# Substitutions in a nanobody directed at a manganese transport regulator

Target, the manganese transport regulator from Bacillota: MKIYASGEDYLEAILMLQKKNGMVRSIDLARHMEVSKPSVSHAVKTLREGGFLTMDEDYCLHLTEVGREVAEKIYERHRFFTEQLVASGVDLETAEQEACRMEHAISEDSFQKLKEKVHGTD

Starting binder, a nanobody (VHH) of 114 residues: DVQLQESGGGLVQAGGSLRLSCAASGSIDDFLLIGWWRQAPGKEREFVARILNSGIIQLADSVKGRFTISIDSAENTLALQMNRLKPEDTAVYYCFAYYYGGYWGQGTQVTVSS

Predicted starting complex, target first:
């Protein structure tokens, strides 16, 4: 069951795969996110129409500036929550899974205030 | 697109010491964490030691007091100093880094003879 987070999850996944492998295709997304090819095709079409993503003649996916901005903000939350959970003793796999759920639930303003609070304490 | 290359493995007598090194292609200061896991024959890969971006060091109970983990920022390398080695420490040791996802090195064999 997906709410709104699927679009942000796809953009974040594209960012991560681009950093990891350089080139990203729909099959890479399907494998990475463990979702069906039809689901990927639908999400990619929606994100392209929205101006977050482009596809070149070799079927490689590229984030637009707007898409990258979204992806990087979501990844920043992912990284922060993962690190805090691991530092608190949560195993990395669990921390990553829980961070994935948390990263969509928080507003940007709340996240920045939380981040300031954590980094402002010793 | 982080690449990790381990070195320093080998054969050592019980009670001896060995120092492992892991060279990284990306700046270690940018990683969320970097560390060592190991896998003995017929067993699952297990955590050994890691350093979080915050500087927090975490060690498995089985190696506390014997192993020390450190980063050389100038050389962009991670090190694992292993002292008072036991036959139970025999394993392939893997460097692992988390940066936009996880990356594993190819591993280096450590064999501790009794």

The site lay on the target's helices and combined basic residues (Lys19, Lys20, Arg79), acidic residues (Glu83, Glu96) and a nonpolar patch (Val86, Ala87, Leu92). At the start, the binder's CDR1 loop met target Arg79, Thr82 and Glu83, while CDR2 covered Glu83, Val86 and Ala87. CDR3 reached from target Leu92 and Glu96 to the region around Lys20.

All structures and shifts in binding described here came from computation, and none was checked by experiment. Residues are numbered sequentially along each chain, not by an antibody scheme. Every substitution was made in the binder, and each round was built on, and compared with, the best design so far.

## Round 1: p.Asp30Trp and p.Asn53Trp

Together, p.Asp30Trp in CDR1 and p.Asn53Trp in CDR2 were predicted to weaken binding. The backbone of Asp30 had hydrogen-bonded to target Arg79, and Asn53 had grazed target Arg79 and Glu83. The variant could not be placed reliably, so crowding of this charged surface by two indole rings was only a possible explanation.

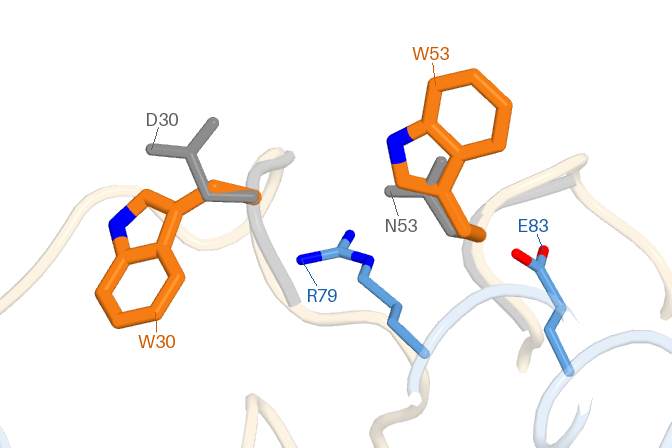
The p.Asp30Trp and p.Asn53Trp variant laid onto the earlier pose near target Arg79 and Glu83, with old side chains gray, new ones orange and target residues blue. The close-ups each come from a single predicted structure, whose polar contacts are dashed; the description keeps to bonds found in a majority of the models.

## Round 2: p.Ile56Arg

With p.Ile56Arg in CDR2, computed binding went down. Ile56 had made only marginal contact with target Ala87, and the arginine variant gave no dependable structure to explain the loss. The starting design was retained.

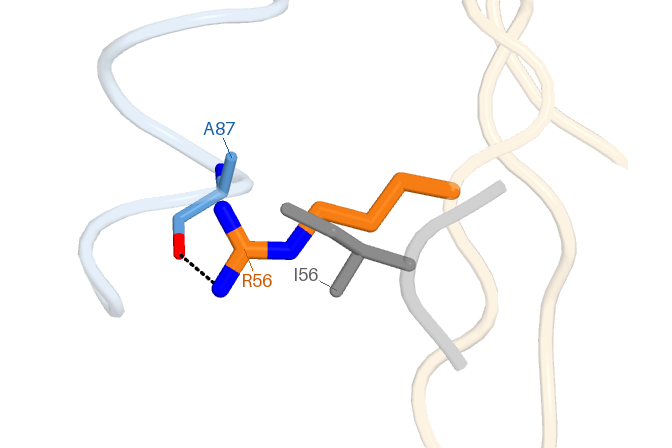
The p.Ile56Arg substitution beside target Ala87.

## Round 3: p.Tyr100Asp

The CDR3 substitution p.Tyr100Asp was predicted to strengthen binding and was carried forward. Tyr100 had rested against target Leu15, Met16, Lys19 and Tyr75, with a backbone hydrogen bond to the last. Asp100 instead lay against target Lys20 and His32 and formed a salt bridge with Lys20, as did binder Asp1. Charge pairing at this lysine apparently outweighed the loss of the aromatic contacts and of hydrogen bonds from binder Asp1, Phe31 and Gln58.

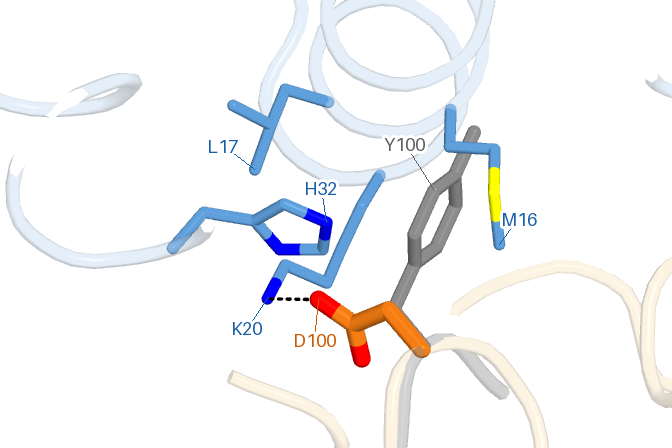
The p.Tyr100Asp site with target Met16, Leu17, Lys20 and His32, the old binder laid onto the new pose.

## Round 4: p.Ile56Arg

On the new background, p.Ile56Arg was computed to be unfavorable. Arg56 packed against target Ala87, which isoleucine had only brushed, but binder Leu52 lost its packing with target Val86 and binder Asn53 its hydrogen bond to target Arg79. The local gain seemed to come at the expense of the rest of CDR2.

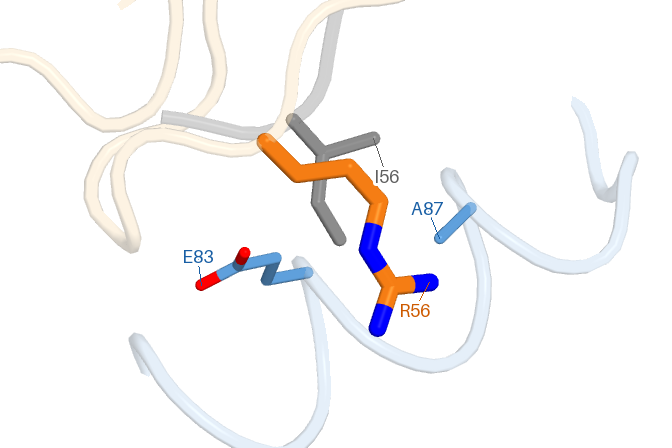
The p.Ile56Arg substitution near target Glu83 and Ala87.

## Round 5: p.Tyr99Ile

In CDR3, p.Tyr99Ile was predicted to diminish binding. Tyr99 had lain against target Met16 and Lys20 and hydrogen-bonded to the Met16 backbone. Isoleucine, shorter and without a hydroxyl, merely skimmed target Tyr75 and Arg79. The salt bridge from binder Asp100 to target Lys20 also disappeared, suggesting that the tyrosine helped to position its neighbor.

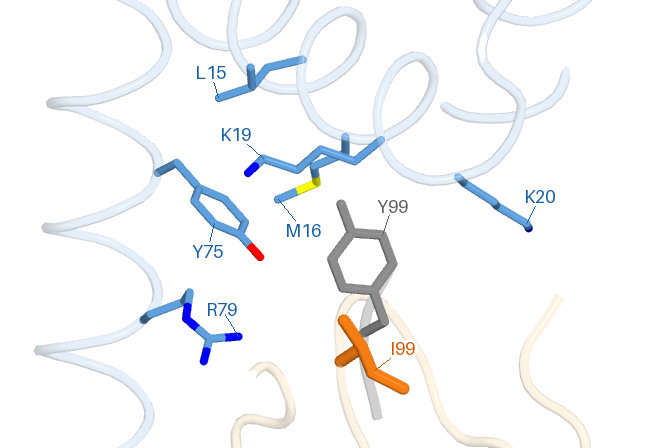
The p.Tyr99Ile substitution among target Met16, Lys20, Tyr75 and Arg79.

## Round 6: p.Asp30Gln and p.Leu52Phe

When p.Asp30Gln was combined with p.Leu52Phe in CDR2, computed binding went up, and both were kept. Gln30 preserved the backbone hydrogen bond to target Arg79, and Phe52 covered target Glu83, Val86 and Ala87 as leucine had. Binder Arg50 and Gln58 gained hydrogen bonds to the target backbone at Val86 and Ala87, respectively. The broader ring may have seated CDR2 better, although neither substitution was tested alone.

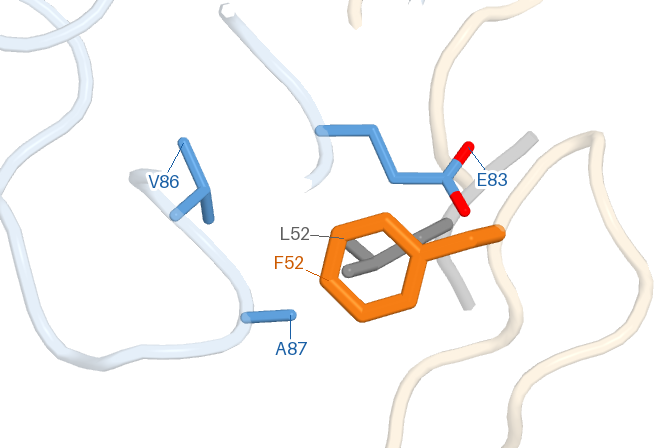
The p.Leu52Phe substitution with target Glu83, Val86 and Ala87.

## Round 7: p.Leu33Ile

The CDR1 substitution p.Leu33Ile left computed binding about the same and was not adopted. Leu33 had been at the fringe of target Val86 and Leu92, whereas its isomer packed against Val86. That gain may have been offset by contacts lost between binder Gln30 and target Arg79, and between binder Tyr99 and target Tyr75.

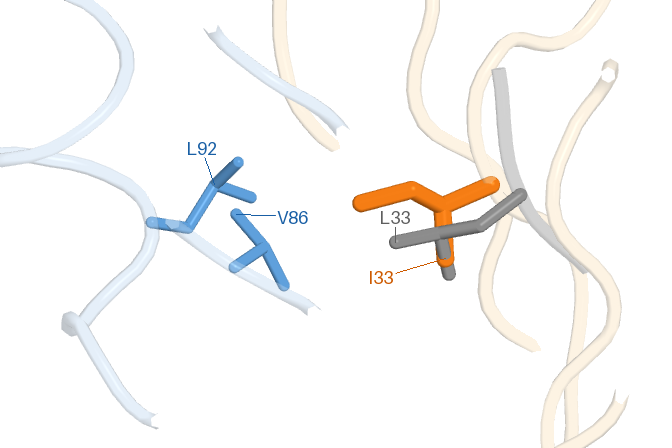
The p.Leu33Ile substitution near target Val86 and Leu92.

## Round 8: p.Ile56Arg and p.Tyr98Lys

Pairing p.Ile56Arg with p.Tyr98Lys in CDR3 was predicted to boost binding, and this became the best design so far. Tyr98 had packed against target Leu92 and hydrogen-bonded to target Glu96. Lys98 lay along both and made a salt bridge with Glu96, as suits a hydrocarbon chain with a charged tip. Arg56 settled against target Ala87. Since it had twice been unfavorable alone, the lysine was a plausible source of the gain, but no variant isolated it.

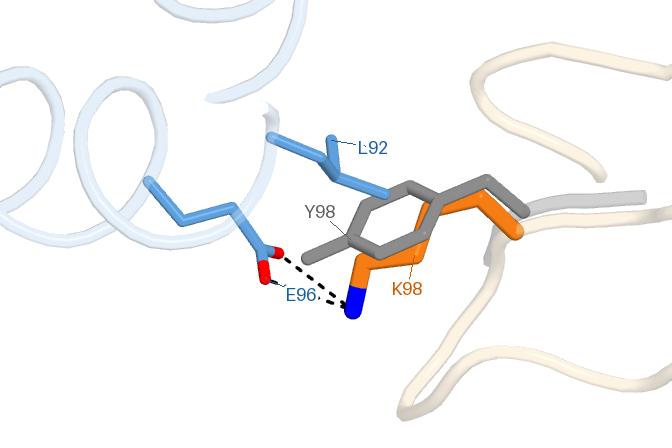
The p.Tyr98Lys substitution with target Leu92 and Glu96.

## Round 9: p.Ser54Ala and p.Asp100Glu

With p.Ser54Ala in CDR2 and p.Asp100Glu in CDR3, computed binding went down sharply. Alanine lacked the hydroxyl of Ser54, and the hydrogen bond to target Glu83 was lost. Glu100 kept the salt bridge to target Lys20, but binder Tyr99 no longer packed against or bonded to target Met16. The missing hydroxyl, the longer acid or both could have been responsible.

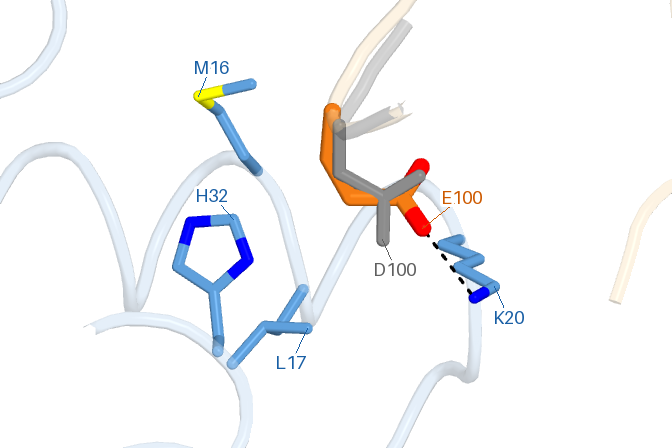
The p.Asp100Glu substitution among target Met16, Leu17, Lys20 and His32.

## Round 10: p.Gln58Glu and p.Asp100Glu

The combination of p.Gln58Glu in CDR2 and p.Asp100Glu was computed to be strongly unfavorable. Gln58 had hydrogen-bonded to the backbone of target Ala87, but glutamate, whose carboxylate cannot donate such a bond, hardly reached that residue. Binder Arg50, Phe52 and Phe96 also lost contacts with the target's nonpolar patch. Glu100 again bridged to target Lys20, yet its presence in both this round and the last left it suspect.

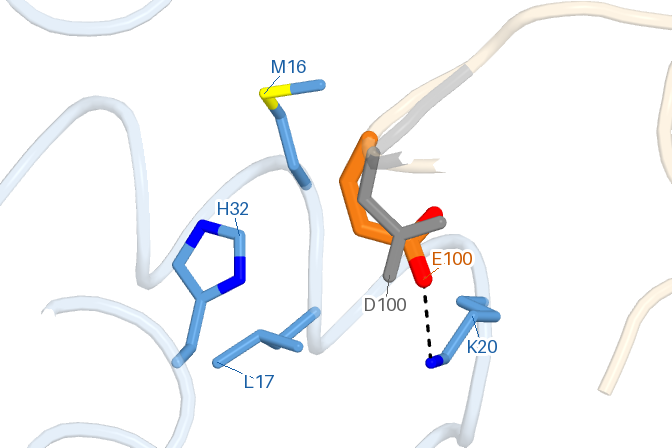
Target Met16, Leu17, Lys20 and His32 around p.Asp100Glu.

## Round 11: p.Leu33Ser and p.Arg56Ser

Introducing p.Leu33Ser and p.Arg56Ser was predicted to weaken binding greatly. Leu33 had lightly touched target Val86, and Arg56 had rested on target Ala87. No trustworthy complex emerged, though small polar side chains would probably cover this nonpolar surface poorly.

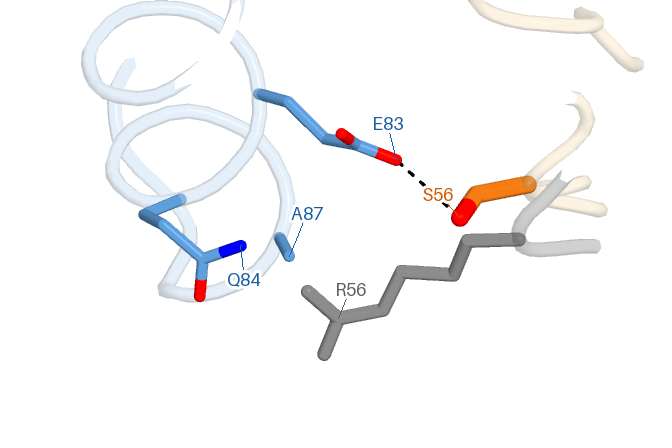
The p.Arg56Ser substitution near target Glu83, Gln84 and Ala87.

## Round 12: p.Lys98Met and p.Asp100Phe

After p.Lys98Met and p.Asp100Phe, computed binding went down steeply. Both new side chains were uncharged, so neither could maintain the former salt bridges to target Glu96 and Lys20. The variant's position was uncertain, but the result suggested that hydrophobic bulk could not replace charge pairing in CDR3.

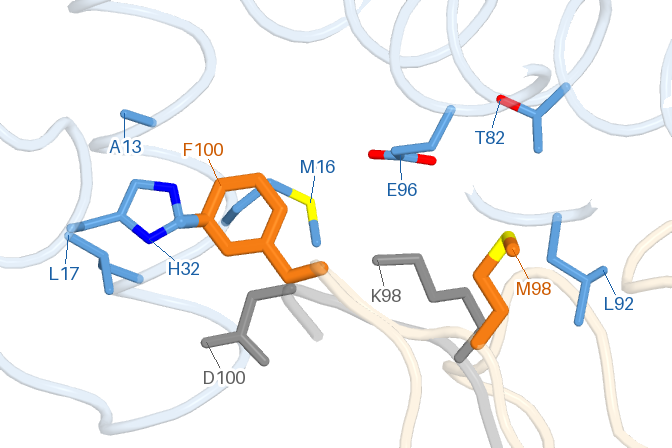
The p.Lys98Met and p.Asp100Phe substitutions with target Met16, His32, Leu92 and Glu96.

## Round 13: p.Arg50Pro

The CDR2 substitution p.Arg50Pro was predicted to diminish binding severely. Arg50 had hydrogen-bonded to the backbone of target Val86. Proline offers no donor and restricts the main chain, so it may also have distorted the binder, although no reliable model was available to show this.

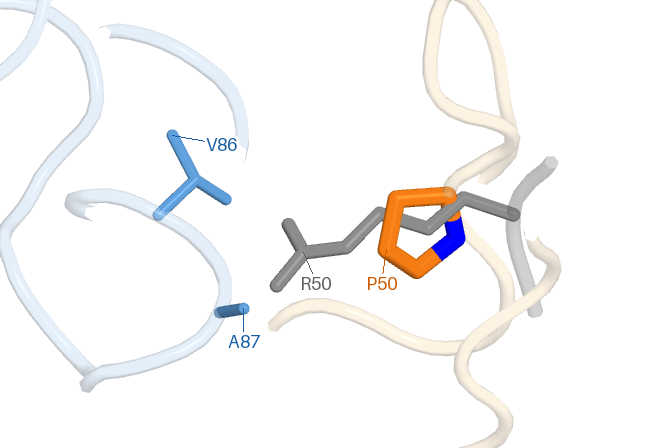
The p.Arg50Pro substitution beside target Val86 and Ala87.

## Round 14: p.Phe52Leu and p.Lys98Thr

The reversion p.Phe52Leu, made with p.Lys98Thr, was computed to be highly unfavorable. Phe52 had covered target Glu83, Val86 and Ala87, while Lys98 had spanned target Leu92 and Glu96. A short, neutral threonine could not reproduce the salt bridge, but the new contacts were unresolved and the two effects could not be separated.

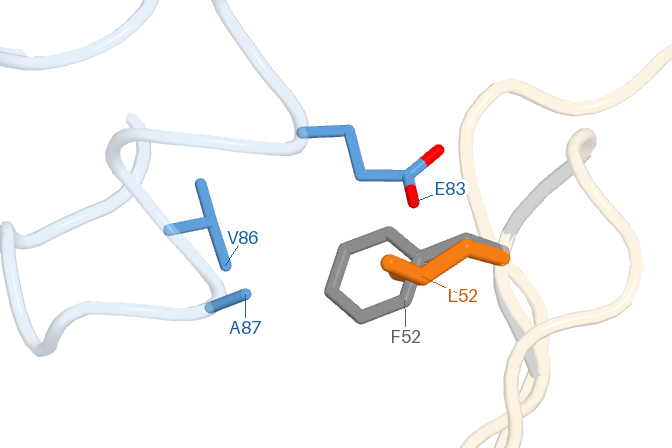
The p.Phe52Leu site with target Glu83, Val86 and Ala87, the variant laid onto the earlier pose.

## Round 15: p.Leu33Ile

Tried on the current background, p.Leu33Ile made no appreciable difference to computed binding, and leucine stayed. Isoleucine again turned a glancing contact with target Val86 into packing, this time with no losses elsewhere. Closer contact here therefore seemed to be worth little.

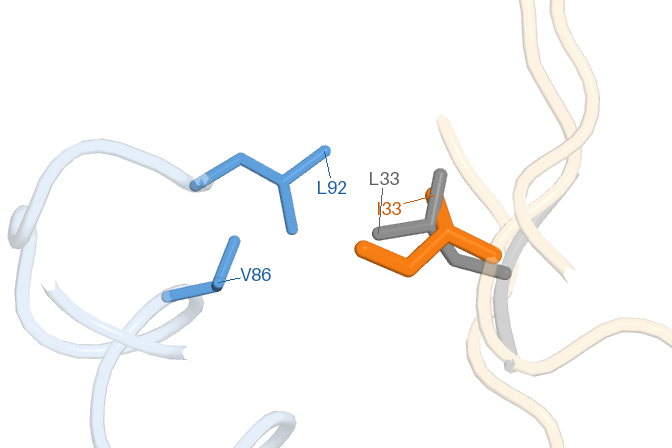
Target Val86 and Leu92 alongside p.Leu33Ile.

## Round 16: p.Asn53Lys and p.Lys98Ser

Together, p.Asn53Lys and p.Lys98Ser were predicted to weaken binding markedly. Asn53 had hydrogen-bonded to target Arg79, which might repel a lysine, and serine had neither the reach nor the charge of Lys98 for target Glu96. Both explanations remained inferences, because the variant had no well-defined placement.

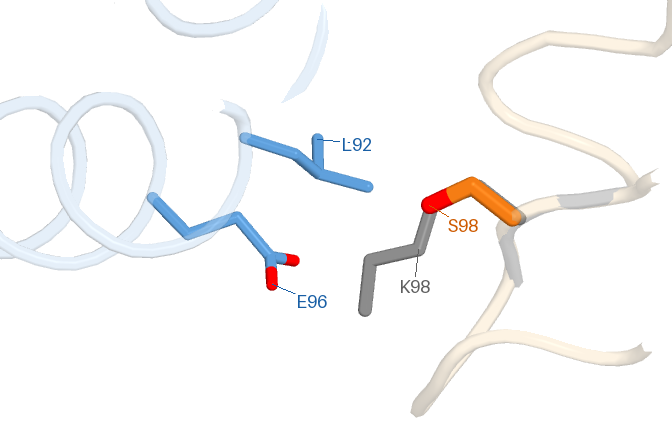
The p.Lys98Ser site with target Leu92 and Glu96, the variant superimposed on the earlier pose.

## Round 17: p.Leu32Gly and p.Tyr99Ile

With p.Leu32Gly in CDR1 and p.Tyr99Ile, computed binding went far down. Binder Leu32 had packed against target Arg79 and Thr82, and glycine left no side chain to do so. Isoleucine had already been an unfavorable replacement for Tyr99 at target Met16 and Lys20. The losses may have compounded, but the modelled complex was too uncertain to tell.

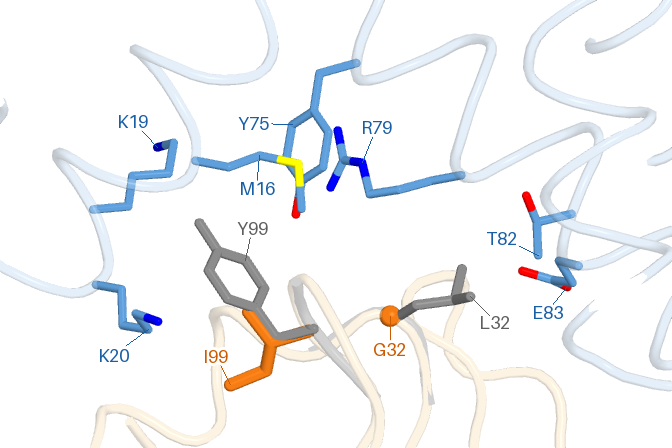
The p.Leu32Gly and p.Tyr99Ile variant laid onto the earlier pose, with target Met16, Lys20, Arg79 and Thr82.

## Round 18: p.Arg50Phe and p.Tyr99Ser

The pair p.Arg50Phe and p.Tyr99Ser was computed to be very unfavorable. Both original residues had hydrogen-bonded to the target backbone, at Val86 and Met16, respectively. No convincing arrangement was found for the variant, but the phenylalanine side chain has no donor, and serine was probably too short to stand in for tyrosine.

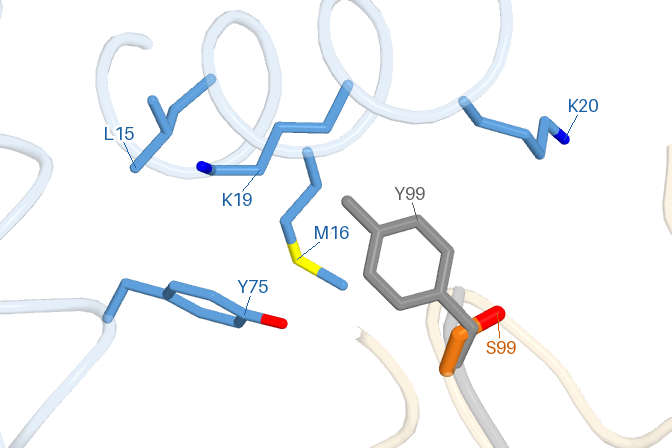
The p.Tyr99Ser substitution among target Leu15, Met16, Lys19, Lys20 and Tyr75.

## Round 19: p.Ser54Arg

On its own, p.Ser54Arg was predicted to diminish binding greatly. Ser54 had hydrogen-bonded to target Glu83, whereas the long arginine packed against and bonded to target His119. Binder Arg56 gained a salt bridge with target Glu83. These added contacts did not explain the decline, although the result, like round 9, was consistent with a preference for a small hydroxyl at binder position 54.

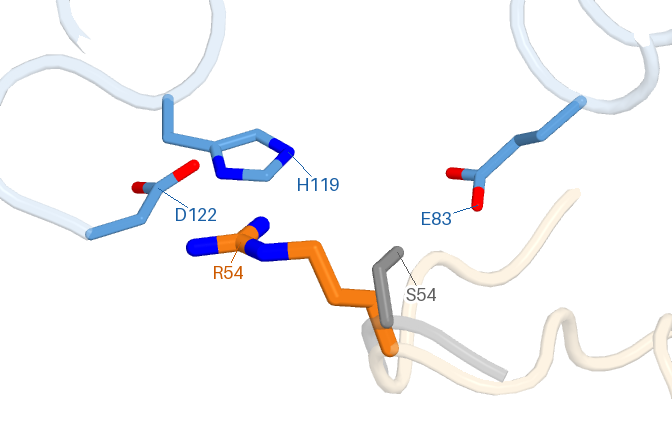
The p.Ser54Arg substitution with target Glu83, His119 and Asp122.

## The final design and what the target favors

The best design overall came from round 8 and carried p.Asp30Gln, p.Leu52Phe, p.Ile56Arg, p.Tyr98Lys and p.Tyr100Asp. Its predicted binding was far stronger than that of the starting nanobody, and its interface was modelled with moderate confidence.

Final binder: DVQLQESGGGLVQAGGSLRLSCAASGSIDQFLLIGWWRQAPGKEREFVARIFNSGRIQLADSVKGRFTISIDSAENTLALQMNRLKPEDTAVYYCFAKYDGGYWGQGTQVTVSS

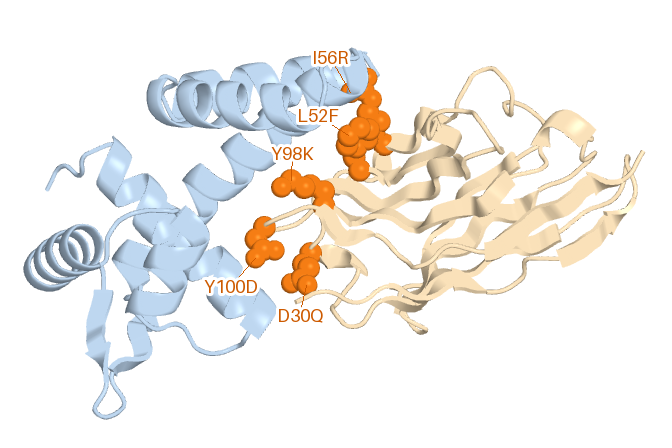
The final complex, with the target pale blue, the binder pale orange and side chains that differ from the start as orange spheres.

The predictions favored complementary charges in CDR3: a short acid at binder position 100 for target Lys20, and a lysine at 98 to lie along target Leu92 and pair with Glu96. Between them, they favored a tyrosine at 99, able both to pack against target Met16 and to bond to its backbone.

In CDR2, the favored arrangement placed an aromatic ring at 52 over target Val86 and Ala87, with donors at binder 50 and 58 for the backbone there. Compact polar residues, Asn53 and Ser54, met target Arg79 and Glu83. In CDR1, Leu32 supplied packing against target Arg79 and Thr82, while binder position 33 accepted leucine or isoleucine.

The predictions argued against neutralizing the CDR3 charges, lengthening Asp100, removing those donors, trimming packing side chains to serine or glycine, and placing bulky residues at binder 53 or 54. Much of this evidence came from paired substitutions, so the firmest preferences were those tested singly, for binder Arg50, Ser54, Tyr99 and Asp100.